# Designing a minibinder against EIIAB-Man

The target is EIIAB-Man from Eubacteriales.

Target sequence: MKTKIILLTHGGWGEELLQSAQMVVGKIECCETLSLMPEDSISNYMQRIDAAIENAENVLLLTDLAGGTPSNIAGVYAKKYGTVYAVCGLNMEMLICADNLRNTYYGGELVDKIEISVKEKILNLKR

Starting binder: GPPPKTAAELLEQSPEVVVNIIDEVEAKNGNGEDSTKEVLKKVAKYLEKKDKLLKKLRKKKKKQ

Here is the predicted structure of the unmutated complex.
Amino acid sequence: MKTKIILLTHGGWGEELLQSAQMVVGKIECCETLSLMPEDSISNYMQRIDAAIENAENVLLLTDLAGGTPSNIAGVYAKKYGTVYAVCGLNMEMLICADNLRNTYYGGELVDKIEISVKEKILNLKR
Amino acid sequence: GPPPKTAAELLEQSPEVVVNIIDEVEAKNGNGEDSTKEVLKKVAKYLEKKDKLLKKLRKKKKKQ
């Protein structure tokens, strides 16, 4: 079973990121975006997350701002559900890396490899 | 800890506050479905308060 990727972002930029990543690597299946909009209640946002994870065996939550609302919520789900994992700091490299690595790795090993790979891709291009 | 004066400080504090909520609920109720629902409810209340405070801090910055 392929791990389901869910993008949790402030505003709709996660949808734009998914579209942009697919320009580079083609269709990214088993991937959903849940945007936290200014008018959304946090309880309703959590209900949307509940629905999105209900039918998936393994879930990877990719969130934007460390300490932001999507990241804090994702941390709760990762702590309370044994099949839910979470990484904050979403960018195009993280999404592409997650999509590629989930073909081989699961759970904690998947998250560990994503973290290493993404950090290695933050490069000073003036060197 | 001390109340945050900036958005950056509030963002820095909030993961620890969430962990403390989880720990408190688990200490009272143990783990399980009841514990998870209680955690989510309390975290939602905290995050609503956090968002209101961020909005307030943002308005102060614009006026200055």
């Amino acid at each position: 079973m392929k791990t389901k990727i869910i993008l949790l972002t402030h505003g709709g930029w996660g949808e734009e990121l998914l579209q942009s990543a697919q320009m580079v690597v083609g269709k990214i299946e088993c991937c959903e975006t849940l945007s936290l909009m200014p008018e959304d209640s946090i309880s309703n946002y959590m209900q949307r997350i509940d629905a999105a994870i209900e039918n998936a065996e393994n879930v990877l939550l990719l969130t934007d701002l460390a300490g932001g609302t999507p990241s804090n919520i994702a941390g709760v789900y990762a702590k309370k559900y044994g099949t839910v994992y979470a990484v904050c700091g979403l960018n195009m490299e993280m999404l592409i890396c997650a999509d590629n690595l989930r073909n081989t790795y699961y759970g904690g090993e998947l998250v560990d490899k994503i973290e290493i790979s993404v950090k290695e891709k933050i490069l000073n291009l003036k060197r | 800890g001390p109340p945050p004066k900036t958005a950056a400080e509030l963002l820095e504090q909030s993961p620890e506050v969430v962990v403390n909520i989880i720990d408190e609920v688990e200490a009272k109720n143990g783990n399980g479905e009841d514990s998870t629902k209680e955690v989510l409810k309390k975290v939602a209340k905290y995050l609503e308060k956090k968002d209101k405070l961020l909005k307030k801090l943002r308005k102060k910055k614009k006026k200055q």

All structures and binding outcomes here are computed predictions rather than measurements.

## The target's glycine loop and neighbouring helix

Step 1. What happens with tyrosine in place of the binder's Leu11 and alanine in place of its Ser14? Leu11 rests against target Leu65, while Ser14 hydrogen-bonds to the target's Gly67 backbone and Asn72.

Result: Predicted binding is about the same, and the starting binder remains the parent sequence, on which mutations are made. Tyr11 reaches target Leu65, Gly67 and Gly68, perhaps offsetting the hydrogen bonds that alanine cannot make.

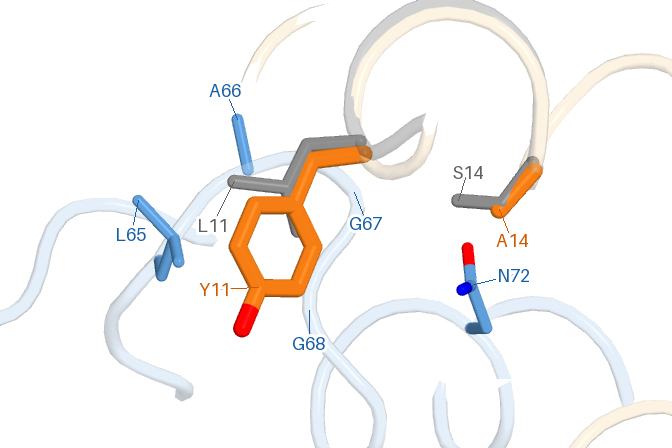
Tyr11 and Ala14 near target Leu65, Gly67 and Asn72, with old side chains gray, new ones orange and target residues blue. Each close-up shows one of several predicted models, with close polar atoms joined by dashes; the text counts only contacts that most of the models share.

Step 2. What about leucine in place of Lys50 and isoleucine in place of Asp51? The originals hydrogen-bond to the target's Gly67 backbone and Thr69, respectively.

Result: The modelled interaction gets much weaker, and the binder cannot be placed reliably. Removing both polar side chains may leave this patch without suitable partners.

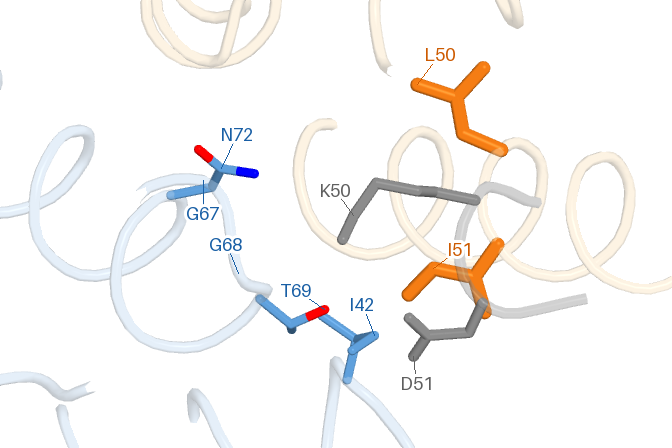
Leu50 and Ile51 with target Gly67, Thr69 and Asn72.

Step 3. How does the binder fare with lysine in place of Val18 and glutamate in place of Val43? Val18 touches target Asn72, and Val43 lies against target Met46 and Val76.

Result: The pair is predicted to weaken binding greatly, leaving no trustworthy arrangement of the complex. Burying charge, especially beside methionine and valine, is a likely cost.

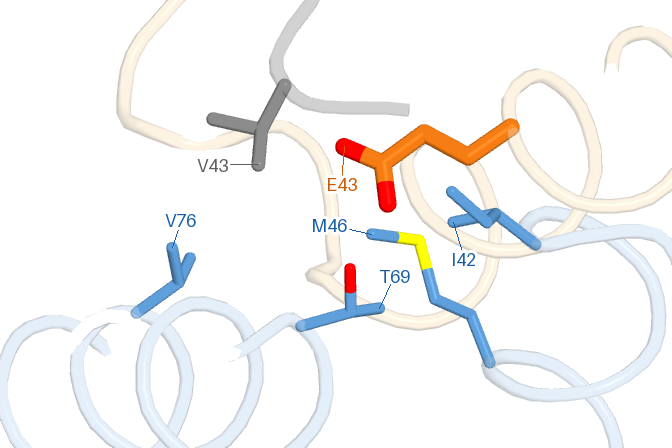
Glu43 near target Met46 and Val76, with the variant overlaid on the parent's pose.

Step 4. What follows from asparagine in place of Ser14 and phenylalanine in place of Val18? Both originals meet target Asn72, and the serine also bonds to target Gly67.

Result: The modelled interaction gets weaker. Phe18 reaches target Asn72 and Val76, but Asn14 finds no stable partner, and binder Ile22 and Leu40 lose touch with Val76. The larger side chains may displace their neighbours.

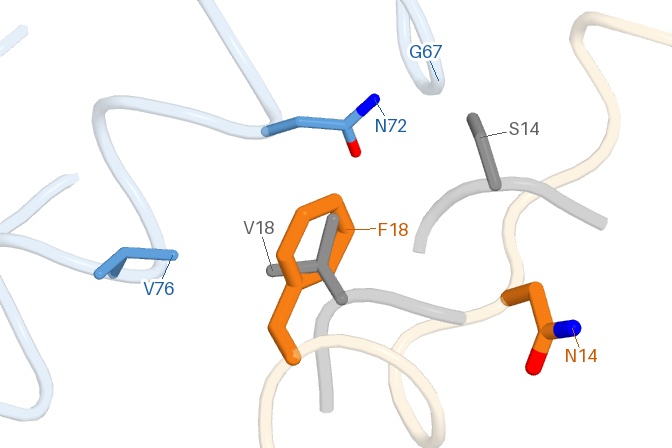
Asn14 and Phe18 with target Gly67, Asn72 and Val76.

Step 5. What do methionine in place of Ser14 and glutamate in place of Ser35 do? Ser14 hydrogen-bonds to target Gly67 and Asn72, and Ser35 to target Lys80.

Result: They are predicted to weaken binding sharply. Glu35 forms a salt bridge with Lys80, but Met14 only grazes the serine's partners, and binder Val43 and Ala44 leave target Met46. Position 14 may lack room for a long side chain.

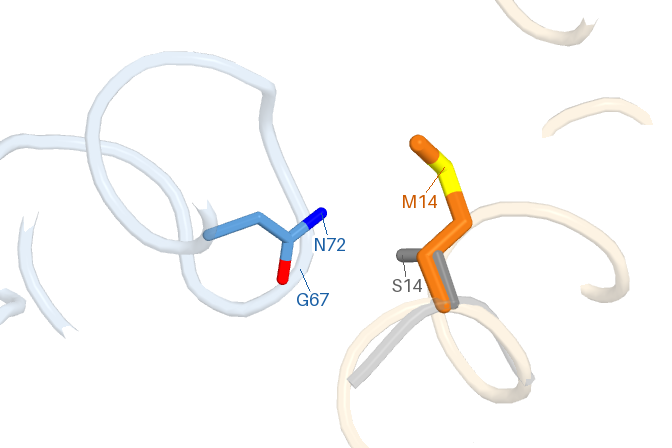
Met14 beside target Gly67 and Asn72.

Step 6. What changes with glutamate in place of Pro15 and arginine in place of Lys61? Pro15 sits against target Gly67, while Lys61 has no regular target partner.

Result: The modelled interaction gets stronger, and this becomes the parent sequence. Glu15 keeps the Gly67 contact and adds a hydrogen bond to its backbone. Binder Val39 now meets target Val76, and binder Lys50 bonds to target Asn72. Arg61 stays unengaged, so Glu15 is the likelier contributor, though it is not tested alone.

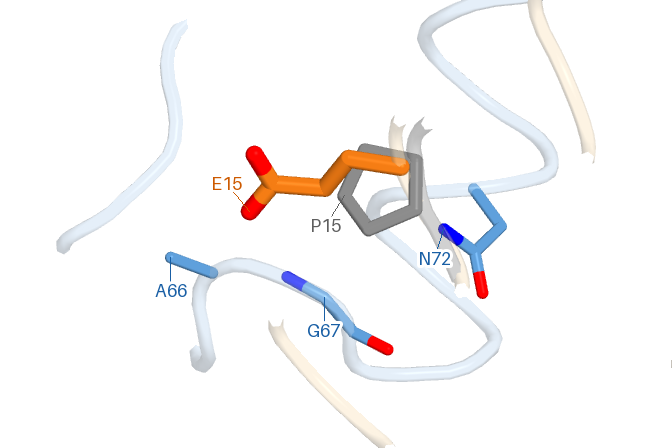
Glu15 near target Ala66, Gly67 and Asn72.

## Around the target's Asn72

Step 7. What comes of threonine in place of Leu11, histidine in place of Val18, aspartate in place of Ser35 and asparagine in place of Leu47? On the target, Leu11 touches Leu65 and Gly67, Val18 meets Asn72, Ser35 bonds to Lys80, and Leu47 nestles among Ile42, Asn72 and Ile73.

Result: The modelled interaction gets far weaker, with no dependable placement. Making these hydrophobic side chains polar probably undermines the packing.

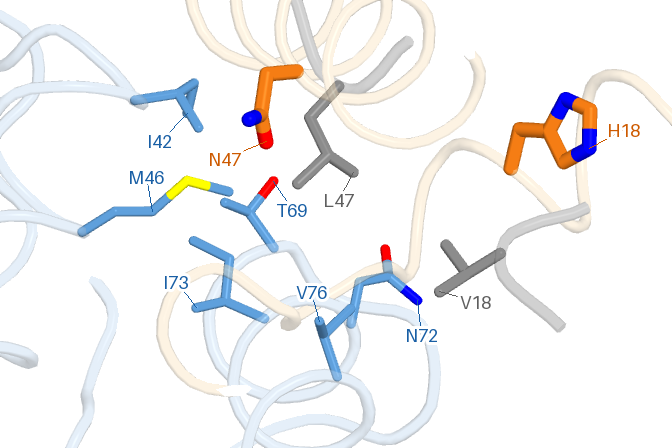
His18 and Asn47 near target Ile42, Asn72 and Ile73, with the variant overlaid on the parent's pose.

Step 8. How about tyrosine in place of both Ser14 and Asn31, valine in place of Glu15 and histidine in place of Lys50? Ser14, Glu15 and Lys50 hydrogen-bond to the target's Gly67 backbone, Ser14 and Lys50 also to its Asn72, and Asn31 to its Lys80.

Result: This set is predicted to weaken binding severely, and the binder's position becomes uncertain. Disturbing so much of the polar network at once is a plausible cause.

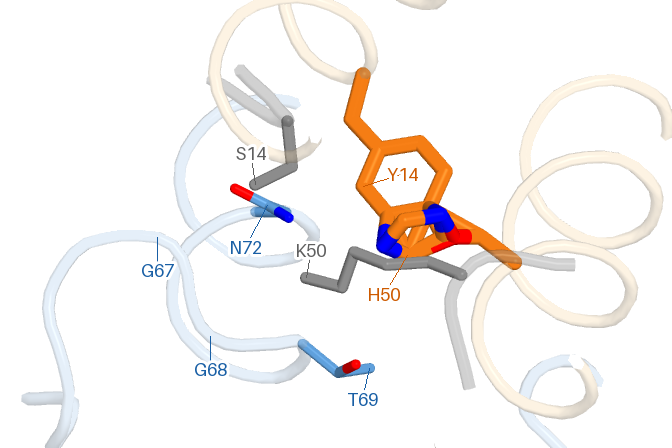
Tyr14 and His50 with target Gly67, Thr69 and Asn72.

## The target's helical face and Thr69

Step 9. What is the effect of asparagine in place of Val19, methionine in place of Leu40 and glutamate in place of both Lys45 and Asp51? Of these, only Leu40 consistently touches the target in the current parent, at Met46, Val76 and Tyr77.

Result: The mutations are predicted to strengthen binding, and all enter the parent sequence. Met40 keeps leucine's contacts and adds target Lys80, Asn19 hydrogen-bonds to target Lys79, and Glu51 to target Thr69. Glu45 has no partner. Binder Leu47 and Lys50 also gain Thr69, although Glu15 loses target Gly67 and Ser35 its bond to Lys80. Longer reach and new polar contacts may share the credit.

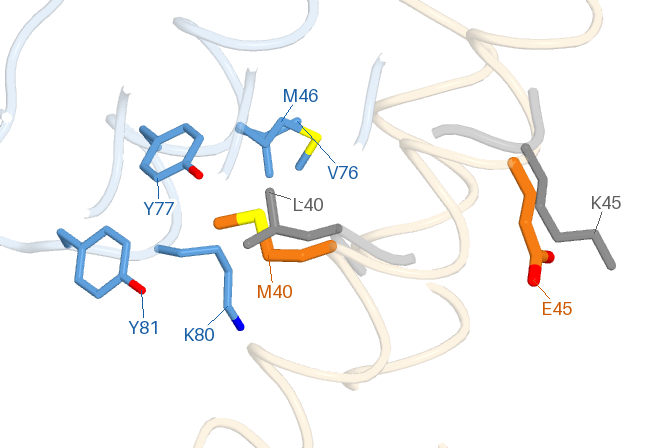
The Met40 and Glu45 mutations, with target Met46, Val76, Tyr77 and Lys80.

Step 10. What happens with proline in place of Glu15, leucine in place of both Glu38 and Met40, and isoleucine in place of Val39? Glu15 brushes target Asn72, Glu38 is unengaged, and Val39 skims target Val76 and Lys80. Met40 covers target Met46, Val76, Tyr77 and Lys80.

Result: The modelled interaction gets weaker. Pro15 meets target Gly67, and Ile39 picks up the Lys80 contact that Leu40 lacks. However, binder Leu47 and Lys50 lose target Thr69, and Lys50 loses target Asn72, suggesting a shift of the binder's second helix.

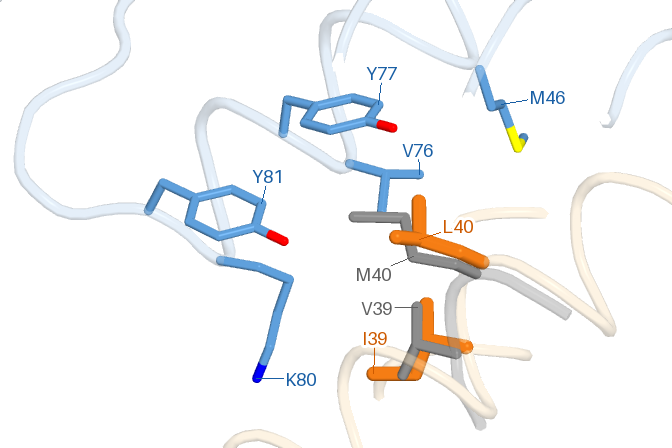
Ile39 and Leu40 near target Met46, Val76 and Lys80.

Step 11. What about alanine in place of Lys41 and leucine in place of Lys50? Lys41 makes no lasting contact, whereas Lys50 hydrogen-bonds to the target's Gly67 backbone, Thr69 and Asn72.

Result: The pair is predicted to weaken binding. Neither new residue engages the target, and binder Leu11 slips off target Gly67. Leucine may give up lysine's contacts while offering nothing in return, though Ala41 could also matter.

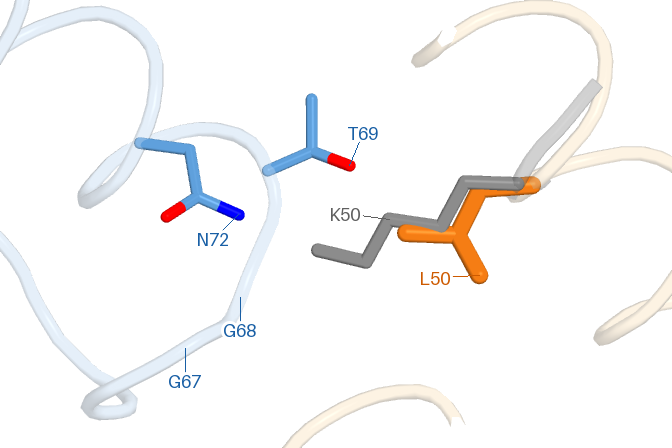
Leu50 with target Gly67, Thr69 and Asn72.

Step 12. How do aspartate in place of Asn19, leucine in place of Met40, phenylalanine in place of Glu48 and histidine in place of Glu51 fare? On the target, Asn19 bonds to Lys79, Met40 spans the patch between Met46 and Lys80, Glu48 touches Ile42 and bonds to its backbone, and Glu51 bonds to Thr69.

Result: The modelled interaction gets weaker. Asp19 makes a salt bridge with Lys79, but Leu40 misses Lys80, and Phe48 and His51 disengage. Losses along the binder's second helix probably outweigh the gains.

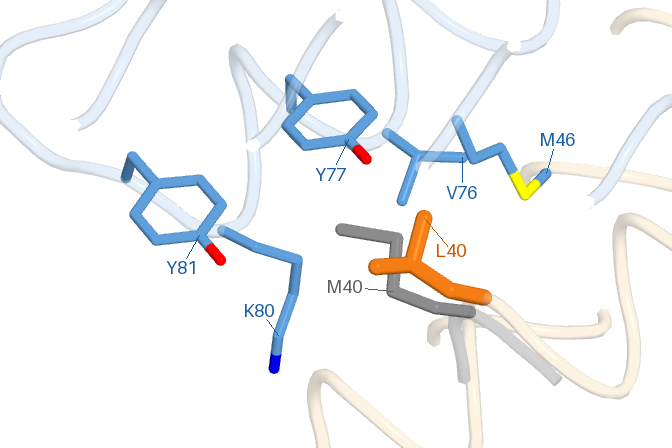
Leu40 with target Met46, Tyr77 and Lys80.

## The target's Ile42, Ile73 and Lys80

Step 13. What follows from phenylalanine in place of Leu11, methionine in place of Ile22, tyrosine in place of Glu26 and alanine in place of Leu47? On the target, Leu11 meets Leu65 and Gly67, Ile22 meets Val76 and Lys79, Glu26 pairs with Lys80, and Leu47 contacts Ile42, Thr69, Asn72 and Ile73.

Result: Together they are predicted to weaken binding greatly. Phe11 adds target Gly68 and Met22 keeps isoleucine's partners, but Tyr26 forfeits the salt bridge and Ala47 reaches only Ile42. The missing charge pair and a likely cavity could both contribute.

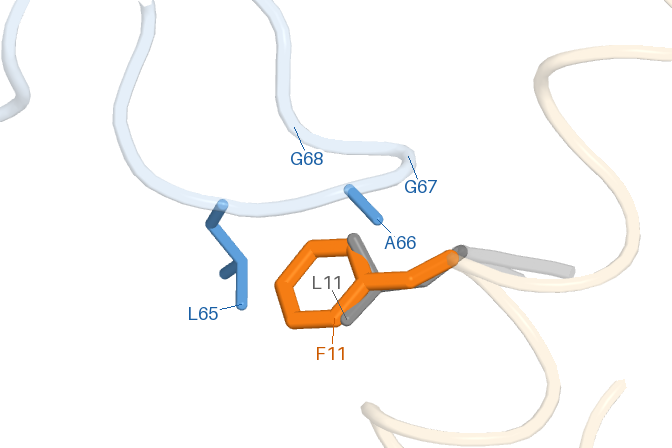
Phe11 beside target Leu65, Gly67 and Gly68.

Step 14. What changes with leucine in place of Ile22, tyrosine in place of both Asn31 and Met40, and alanine in place of Leu47? Ile22 and Met40 share target Val76, Asn31 bonds to target Lys80, and Leu47 lies between target Ile42 and Ile73.

Result: The modelled interaction gets much weaker. Tyr40 hydrogen-bonds to target Tyr81, but both tyrosines miss Lys80, Leu22 loses Val76, and Ala47 keeps only Ile42. Shortening Leu47 is again a suspect.

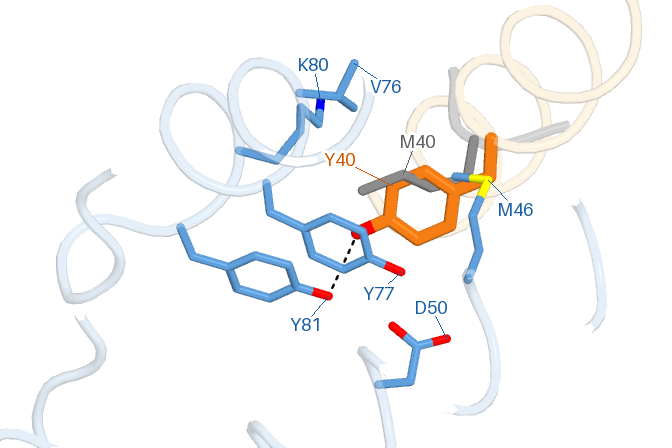
Tyr40 among target Met46, Val76, Tyr77 and Tyr81.

Step 15. What do glycine in place of Asn31 and leucine in place of Met40 do? Both originals contact target Lys80, Asn31 from the binder's loop.

Result: Predicted binding is essentially unchanged, and the parent sequence stays. Both positions let go of Lys80, but binder Ser35 bonds to it, possibly compensating. Leu40 still covers target Met46, Val76 and Tyr77.

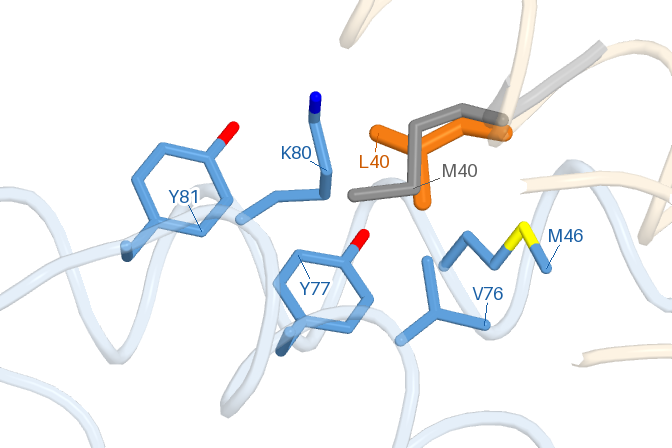
Leu40 near target Met46, Val76 and Tyr77.

## The target's Gly67 to Thr69 stretch

Step 16. What comes of alanine in place of Lys37 and phenylalanine in place of Lys50? Lys37 has no consistent partner, while Lys50 bonds to target Gly67, Thr69 and Asn72.

Result: The modelled interaction holds roughly level, and neither mutation is kept. Ala37 is unengaged, Phe50 only brushes target Gly67, Gly68 and Thr69, and binder Ser35 regains target Lys80. Lysine's hydrogen bonds appear dispensable here.

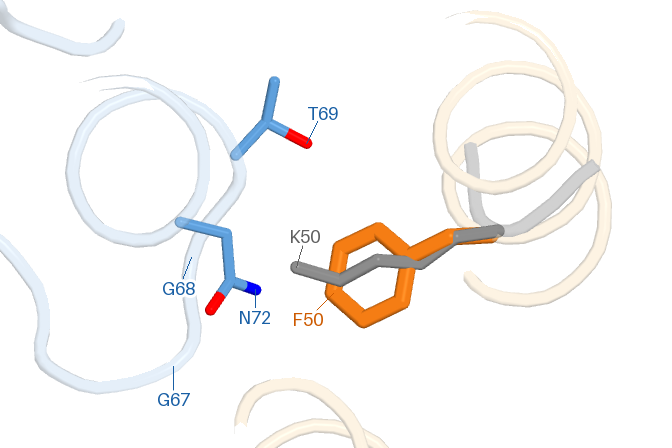
Phe50 near target Gly67, Gly68 and Thr69.

Step 17. What about aspartate in place of Glu16, again with phenylalanine in place of Lys50? Glu16 does not engage the target, and Lys50 bonds to the same partners as before.

Result: Predicted binding is again similar, so the parent sequence stands. Asp16 finds no partner, and Phe50 skims the same stretch. The contacts do not clearly explain why phenylalanine variants fare better than leucine ones.

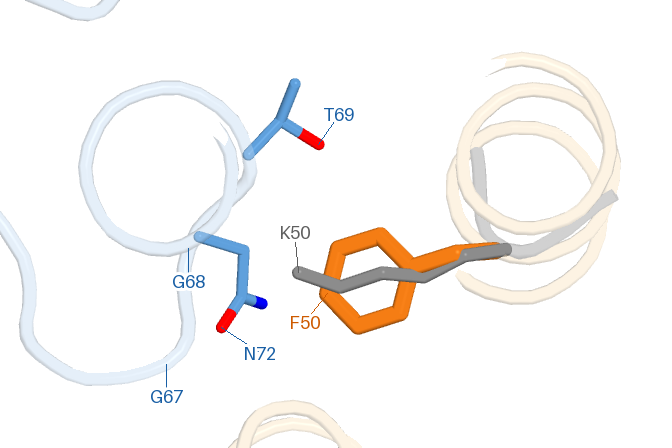
Phe50 with target Gly67, Thr69 and Asn72.

## What the target wants from a binder

The best design comes from step 9 and is predicted to bind far more strongly than the start, with a confidently modelled interface. It carries Glu15 and Arg61 from step 6, plus Asn19, Met40, Glu45 and Glu51.

Final binder: GPPPKTAAELLEQSEEVVNNIIDEVEAKNGNGEDSTKEVMKKVAEYLEKKEKLLKKLRKKRKKQ

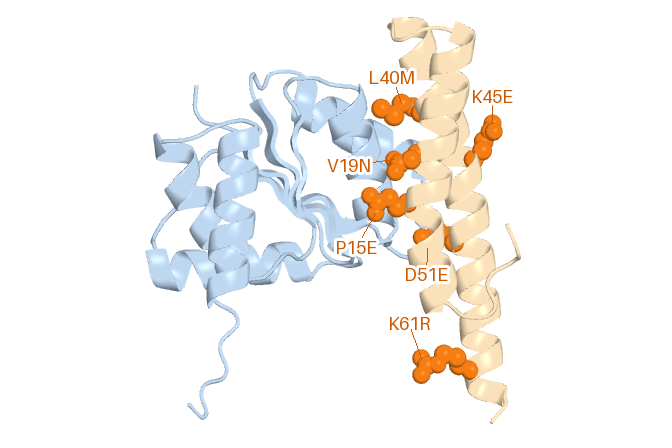
The final complex, with the target pale blue, the binder pale orange and side chains that differ from the start as orange spheres.

Because mutations come in groups, single-position preferences are inferences. The predictions favor a hydrophobic centre on the binder: Leu47 against target Ile42 and Ile73, Val18 against target Asn72, Ile22 and Val43 on target Val76, and methionine or leucine at position 40 over target Met46 and Tyr77. Leu11 covers target Leu65.

Around that centre, they favor polar partners: Glu26 for target Lys80, Asn19 for target Lys79, Glu48 for the target's Ile42 backbone and Glu51 for target Thr69. Beside the target's glycine loop, they favor a small residue at binder position 14 and lysine or phenylalanine at 50.

They disfavor designs that shrink Leu47 or make it polar, put charges at 18 and 43, enlarge Ser14, place leucine at 50, or trade the acidic residues at 26, 48 and 51 for aromatic or hydrophobic ones.